Student: The target is the tellurite resistance protein TerB from Planctomycetota, possibly a single domain of it: MPHLKQLKSELLSDGVISPNEVARIRRHIEQDGALDFDDVAFLVELIGEAGEVCPEFDELFLPLMRHVLLKDGKIDLDEQAILVEMLIAGGSIRPSELKLLRDLQIEATETTPGFEKLCQTLDAIPAR

The starting binder is an antibody Fv: VH: QVQLVQSGAEVKKPGASVKVSCKGSGYTNTFDKYHWVRQAPGQRLEWIGEIRIFSEPPRYNQKFKGRVTLTVDISASTAYMELSSLRSEDTAVYYCARTFFTEFYLAIWGQGTLVTVSS VL: DVVMTQSPLSLPVTPGEPASISCRSSQSPLAPFLPLFLNWYLQKPGQSPQLLIYGASNRASGVPDRFSGSGSGTDFTLKISRVEAEDVGVYYCMQLLQIPSTFGQGTKVEIK

Folding the sequences together gives this model.
Amino acid sequence: MPHLKQLKSELLSDGVISPNEVARIRRHIEQDGALDFDDVAFLVELIGEAGEVCPEFDELFLPLMRHVLLKDGKIDLDEQAILVEMLIAGGSIRPSELKLLRDLQIEATETTPGFEKLCQTLDAIPAR
Amino acid sequence: QVQLVQSGAEVKKPGASVKVSCKGSGYTNTFDKYHWVRQAPGQRLEWIGEIRIFSEPPRYNQKFKGRVTLTVDISASTAYMELSSLRSEDTAVYYCARTFFTEFYLAIWGQGTLVTVSS
Amino acid sequence: DVVMTQSPLSLPVTPGEPASISCRSSQSPLAPFLPLFLNWYLQKPGQSPQLLIYGASNRASGVPDRFSGSGSGTDFTLKISRVEAEDVGVYYCMQLLQIPSTFGQGTKVEIK
Repeated sequence: MPHLKQLKSELLSDGVISPNEVARIRRHIEQDGALDFDDVAFLVELIGEAGEVCPEFDELFLPLMRHVLLKDGKIDLDEQAILVEMLIAGGSIRPSELKLLRDLQIEATETTPGFEKLCQTLDAIPAR
Repeated sequence: QVQLVQSGAEVKKPGASVKVSCKGSGYTNTFDKYHWVRQAPGQRLEWIGEIRIFSEPPRYNQKFKGRVTLTVDISASTAYMELSSLRSEDTAVYYCARTFFTEFYLAIWGQGTLVTVSS
Repeated sequence: DVVMTQSPLSLPVTPGEPASISCRSSQSPLAPFLPLFLNWYLQKPGQSPQLLIYGASNRASGVPDRFSGSGSGTDFTLKISRVEAEDVGVYYCMQLLQIPSTFGQGTKVEIK
């Protein structure tokens, strides 16, 4: 079973996350069985270190983020911190990231003041 | 109380390398980071780079890319900054600082390490 | 790179009087989030920098309430309502939002 570090190194060899590489990530996560913050942290690191990701990446990424971050229906400081890391990872804000934050704001039963501040900031940025 | 203790002052010749250590405590999360910042005499603070305690690779200020290497020895609770091909303008106090997972500010600073590069 | 520009660079003050320091950022793709990552540090003579304000307006633990931060967009202000002798040093704004993280030039506050 490959380590996450080894998988990350292989995936980032050319700076692009392709659909084939997304399929590899999906299989690795499915074999792991339990979805947690480590899986999310791994994907956030890929965003920050890859030069480019594909739409298939977001098809994996967004449902995983929702599942892990809303496991108890709440956005606590840990979830807030991961979301902030995601937003700053690539040096610009991706439309899928904006959509995720808006969806989490609607779906969460409790949030933090910091998360609500992020969402207030989003109200000035159009969805794409 | 968390503290960061850095290695002692160093004097180097141009072209040499220097490796500064920063011993800390209290690792709690994958996203905790060490940052490195320098201050040349009379100059502003200048960010060098960051490294996650449990993850690599580091992220660097492009100004130093190719000359700086950041590492962490998790078992020793120690971060390292190595700067190669030293020049006289690299004379500065080098600081390590730390962020915690839920915080986005440099909360804890080391005491600084003076590196003097002279011919 | 996001450029942080402070004004003034030198600020002599009479003890008991107010002081105000401005910090402006250049444009950034992440600028809407900048207030959450805009921090102020004080470097007292011979010391390491120490955190005063984080997230534009939040006082760090142990910081006296005479210090306050404000701002939005790309314009930020640190105010000291009544300067005391222990407040001398160099004040830096810093953004931890976009790589490379950057500091302002510093504002030297001194007693005149």

How does it sit on the target?

Tutor: The prediction cannot place it reliably. All structures and outcomes here are computed, and none rests on a binding measurement. Residues are numbered sequentially along each chain, and binder positions are marked VH or VL.

Student: What does VH p.Phe31Tyr do, in CDR-H1?

Tutor: It is predicted to strengthen binding, and this candidate becomes the running best. VH Tyr31 rests against target Phe37 and Ala41 and hydrogen-bonds to Asp38. The added hydroxyl plausibly anchors the ring where a nonpolar patch meets an acid, though there are no reliable earlier contacts to compare.

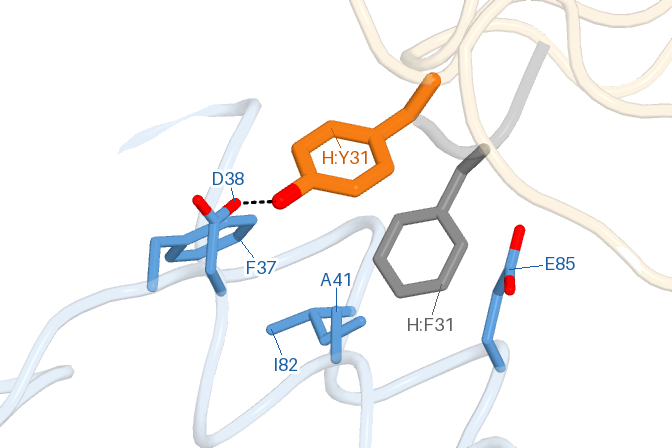
VH p.Phe31Tyr beside target Phe37, Asp38 and Ala41, with the old side chain gray, the new one orange and target residues blue. In every panel, a dashed line is a polar contact in that particular model; only those that persist from model to model count as bonds in the text.

Student: And VH p.Phe104Val, in CDR-H3?

Tutor: It comes out far behind in the prediction. The phenylalanine lies against target Ala81 and Val84, whereas with valine the Fv has no dependable placement. Valine is probably too short to cover that helical surface.

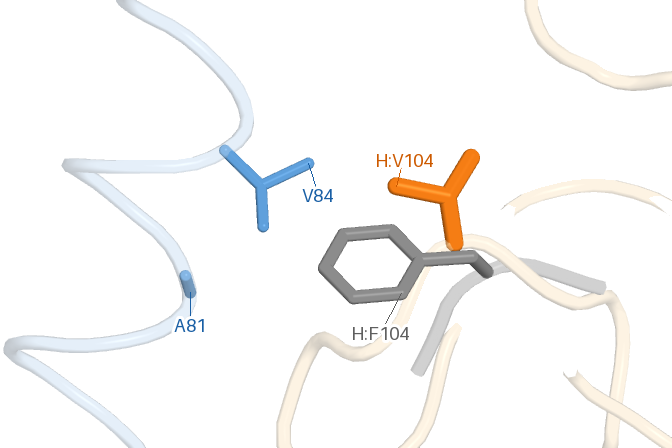
VH p.Phe104Val with target Ala81 and Val84.

Student: What about VH p.Pro57Ile, in CDR-H2?

Tutor: It greatly outperforms the running best in silico and is carried forward. Isoleucine keeps proline's contacts with target Lys8 and Glu49 and adds Phe42, suggesting that it reaches hydrophobic surface proline leaves uncovered. Nearby, VH Arg52 settles against target Glu45, and VH Phe54 gains contact with Ala41 and a backbone hydrogen bond to Lys5. The salt bridge from VH Lys33 to target Glu85 is lost.

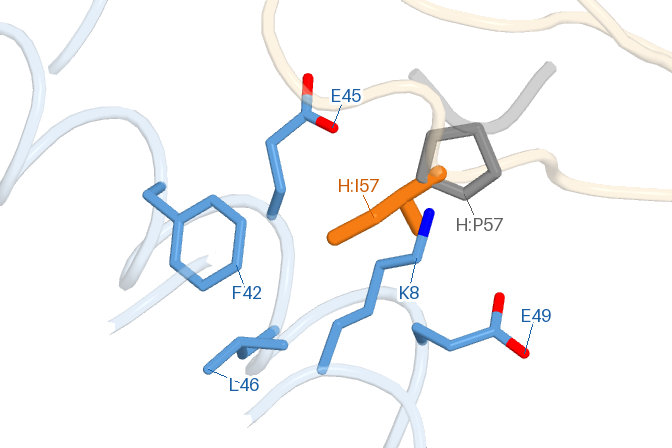
VH p.Pro57Ile with target Lys8, Phe42 and Glu49.

Student: How does VH p.Phe104Ile fare?

Tutor: This candidate is expected to be a weaker binder. Isoleucine only grazes target Val84, and both it and VH Thr102 lose target Ala81. Gains elsewhere, including the VH Lys33 salt bridge, apparently do not compensate. Hydrophobicity alone seems insufficient here.

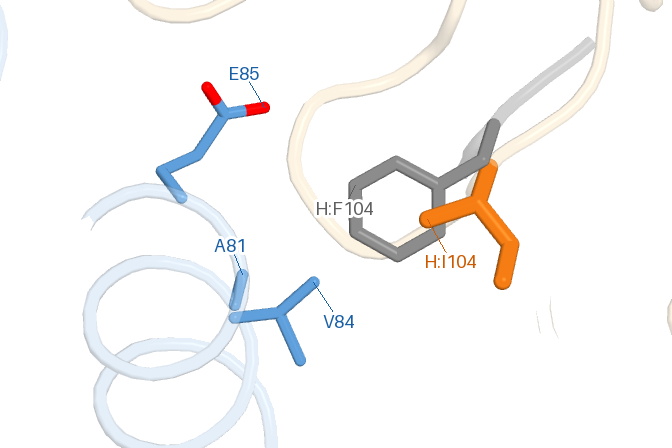
VH p.Phe104Ile with target Ala81, Val84 and Glu85.

Student: What happens with VL p.Phe33Leu, in CDR-L1?

Tutor: It is predicted to be helpful and joins the running best. Phenylalanine touches target Ile93, Leu118, Thr121, Leu122 and Ile125, while leucine touches Leu87 and Ile93. The VH Lys33 salt bridge to target Glu85 returns and VL Pro29 meets target Ser92, although VL Leu97 loses target Ile88, among other shifts. The smaller aliphatic side chain may let the whole Fv seat better, even while touching less itself.

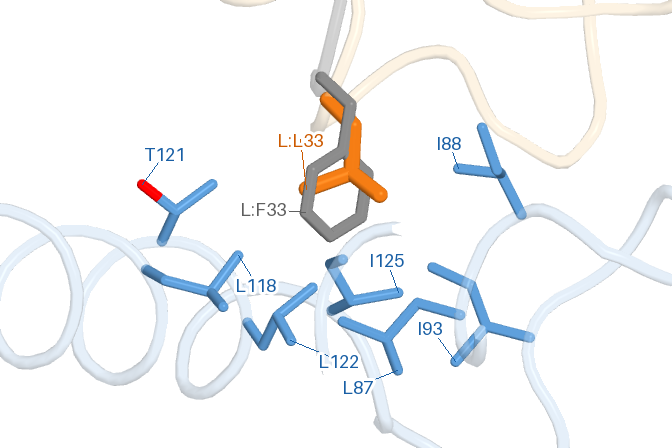
VL p.Phe33Leu with target Leu87, Ile93, Leu118 and Leu122.

Student: And VL p.Leu33His?

Tutor: It is predicted to weaken binding sharply, so leucine stays. Histidine keeps target Ile93 but trades Leu87 for Leu122. The VH Lys33 salt bridge disappears, as does the backbone hydrogen bond between VH Ser55 and target Lys8. A polar ring is probably a poor match for this greasy patch.

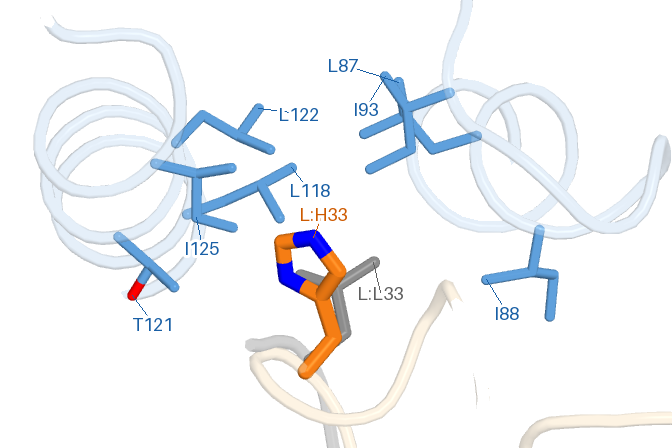
VL p.Leu33His with target Leu87, Ile93 and Leu122.

Student: What does VH p.Pro58Ala do?

Tutor: It is predicted to be harmless but brings no gain, so proline stays. Either residue merely brushes target Glu49, which may explain the indifference. A new contact between VH Ser55 and target Phe42 makes no evident difference.

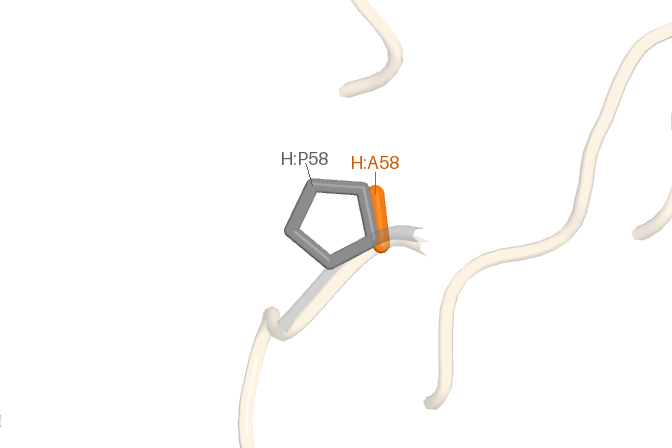
VH p.Pro58Ala, with no target residue near enough to be drawn.

Student: How about VH p.Phe101Tyr, in CDR-H3?

Tutor: It comes out level in the prediction and is not adopted. Both rings lie against target Phe37, Asp78 and Ala81, and tyrosine adds hydrogen bonds to the backbone of Asp78 and Ile82. Those bonds may only repay the cost of taking the hydroxyl out of water.

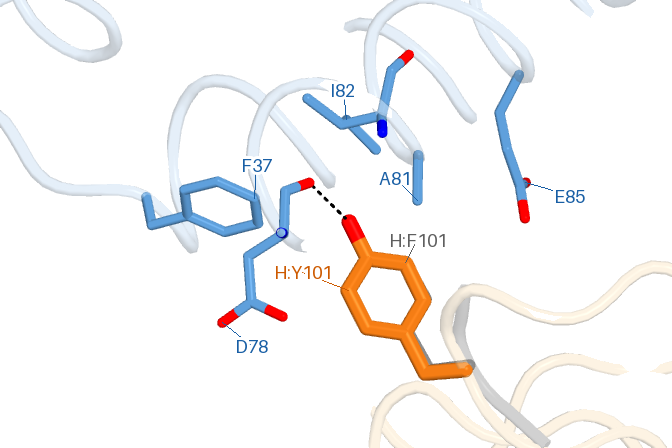
VH p.Phe101Tyr with target Phe37, Asp78, Ala81 and Ile82.

Student: And VL p.Phe37Leu?

Tutor: Predicted binding is about the same, and the running best stands. Leucine keeps target Ile88 but gives up Val84, and VL Gln98 loses its hydrogen bond to the backbone of target Gly91. New CDR-H3 contacts with target Asp78 and Glu85 may offset that.

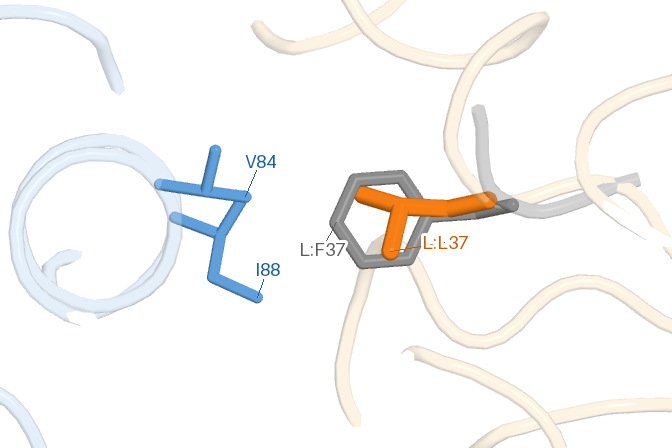
VL p.Phe37Leu with target Val84 and Ile88.

Student: What comes of VH p.Phe54Tyr?

Tutor: It roughly matches the running best in silico and is left aside. Phenylalanine touches target Lys5, Asp38, Ala41 and Phe42. Tyrosine retains Lys5 and Asp38 and makes a backbone hydrogen bond to Lys5, which looks like an even exchange for the lost nonpolar packing.

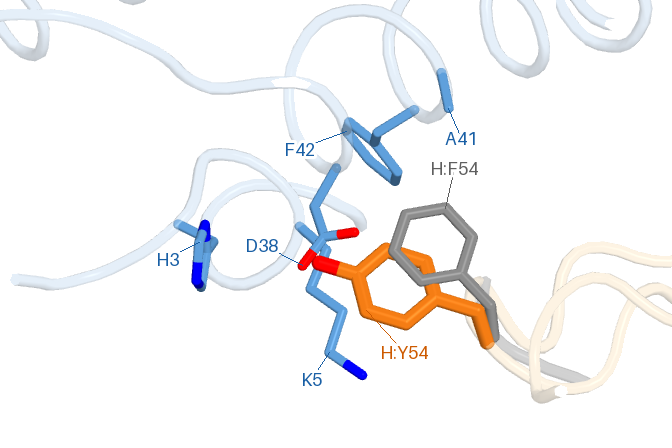
VH p.Phe54Tyr with target Lys5, Asp38, Ala41 and Phe42.

Student: What about VL p.Pro32Ile?

Tutor: It is predicted to be neutral, so proline remains. Isoleucine keeps the contact with target Ile125 and also reaches Thr121. The contacts do not explain why that extra reach earns nothing.

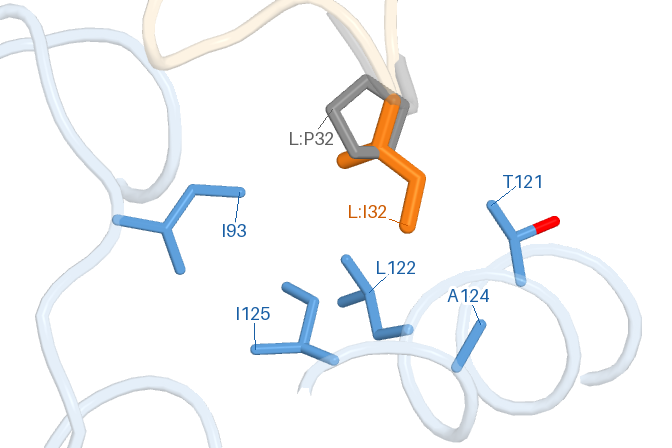
VL p.Pro32Ile with target Thr121 and Ile125.

Student: How does VH p.Phe101Met do?

Tutor: It underperforms in silico. Methionine still meets target Phe37 and Asp78 but loses Ala81, and VH Phe54 comes away from target Ala41. Since tyrosine is tolerated, a flat ring seems to fill this space better than a flexible chain.

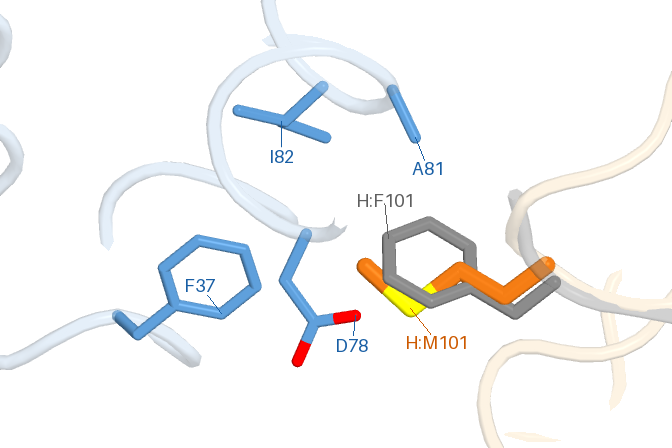
VH p.Phe101Met with target Phe37, Asp78 and Ala81.

Student: And VH p.Phe104Tyr?

Tutor: This candidate is expected to bind about equally well, and phenylalanine is kept. Tyrosine holds target Val84 without Ala81, while VH Phe101 gains target Ile82 and VH Tyr31 loses target Ala41. Preserving the aromatic ring appears to be enough.

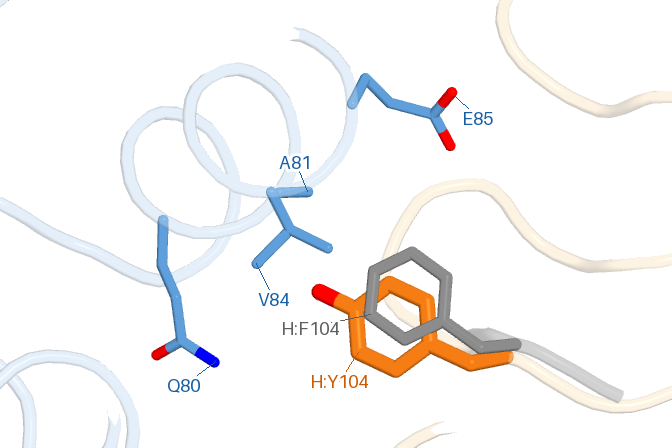
VH p.Phe104Tyr with target Gln80, Ala81 and Val84.

Student: What does VH p.Phe104Gly do?

Tutor: It is predicted to be very harmful. Glycine has no side chain to lay on target Ala81 and Val84 and makes no lasting contact. VL Phe37 also loses target Ile88, though VL Leu97 picks it up. Together, the mutations at this position suggest a need for a broad aromatic face.

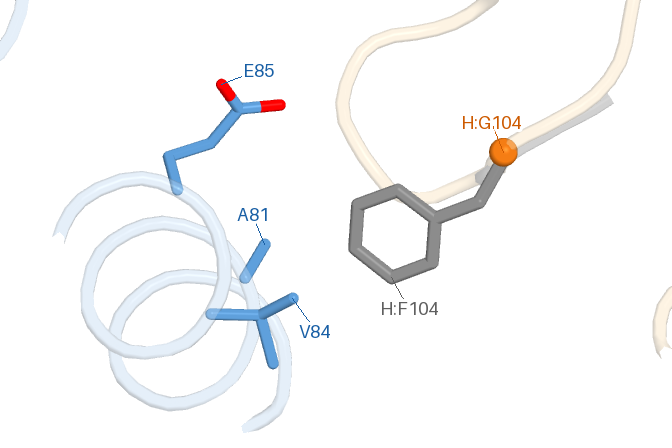
VH p.Phe104Gly with target Ala81, Val84 and Glu85.

Student: How about VL p.Pro32Leu?

Tutor: It ties in the prediction and is not carried forward. Leucine touches target Ile125 just as proline does. This position seems content with any of the nonpolar residues tried.

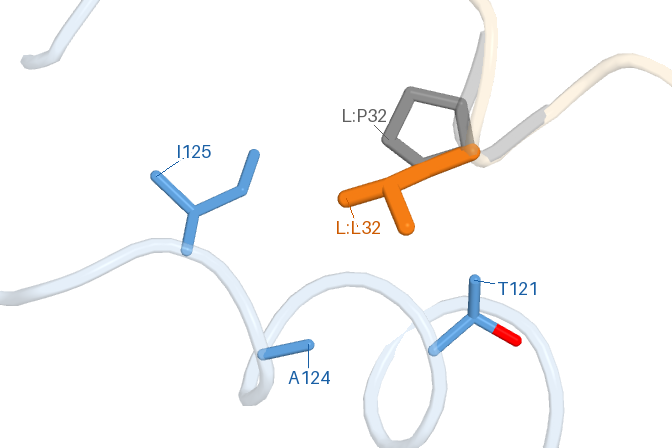
VL p.Pro32Leu with target Thr121, Ala124 and Ile125.

Student: And VH p.Tyr31Gly?

Tutor: It is predicted to weaken binding, so tyrosine stays. The packing against target Phe37 and Ala41 goes, along with the hydrogen bond to Asp38. VH Phe54 also loses target Lys5 and Asp38, so the tyrosine may help position the neighbouring loop.

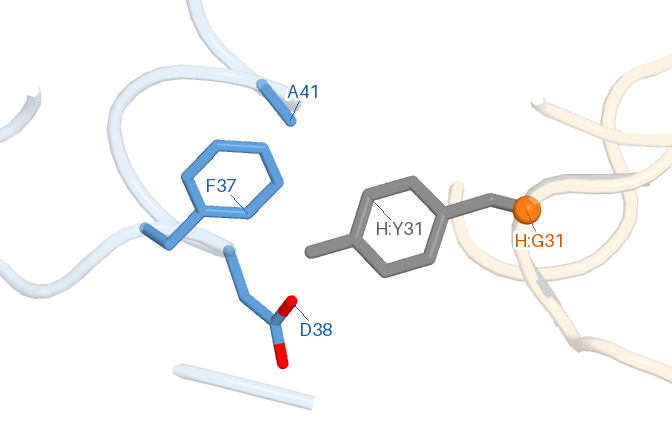
VH p.Tyr31Gly with target Phe37, Asp38 and Ala41.

Student: Where does that leave the design?

Tutor: The best candidate overall carries VH p.Phe31Tyr/p.Pro57Ile and VL p.Phe33Leu. It is expected to be a far stronger binder than the start, and its interface is modelled with confidence.

Its sequence is: VH: QVQLVQSGAEVKKPGASVKVSCKGSGYTNTYDKYHWVRQAPGQRLEWIGEIRIFSEIPRYNQKFKGRVTLTVDISASTAYMELSSLRSEDTAVYYCARTFFTEFYLAIWGQGTLVTVSS VL: DVVMTQSPLSLPVTPGEPASISCRSSQSPLAPLLPLFLNWYLQKPGQSPQLLIYGASNRASGVPDRFSGSGSGTDFTLKISRVEAEDVGVYYCMQLLQIPSTFGQGTKVEIK

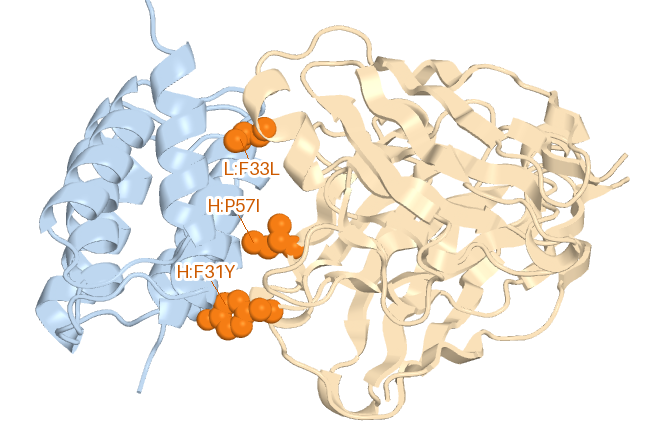
The whole final complex, with the target pale blue, the binder pale orange and the side chains that differ from the start as orange spheres.

Student: What does this target want from a binder?

Tutor: The predictions favor aromatic rings against its helices: tyrosine at VH 31, beside target Phe37 and Asp38, and phenylalanine or tyrosine at VH 101 and VH 104, around target Ala81 and Val84. They favor aliphatic side chains elsewhere, with isoleucine at VH 57 reaching target Phe42 and leucine at VL 33 against target Leu87 and Ile93.

In the model, VH Lys33 and VH Arg52 form salt bridges to the acidic patch of target Glu45 and Glu85, and VL Leu30 covers the target loop from Gly91 to Ile93, though no mutation tests these positions. VH 54, VH 58, VL 32 and VL 37 tolerate the substitutions tried without improving.

The predictions argue against glycine at VH 31, a return to proline at VH 57 and methionine at VH 101. They also disfavor histidine at VL 33 and losing the ring at VH 104, especially to valine or glycine.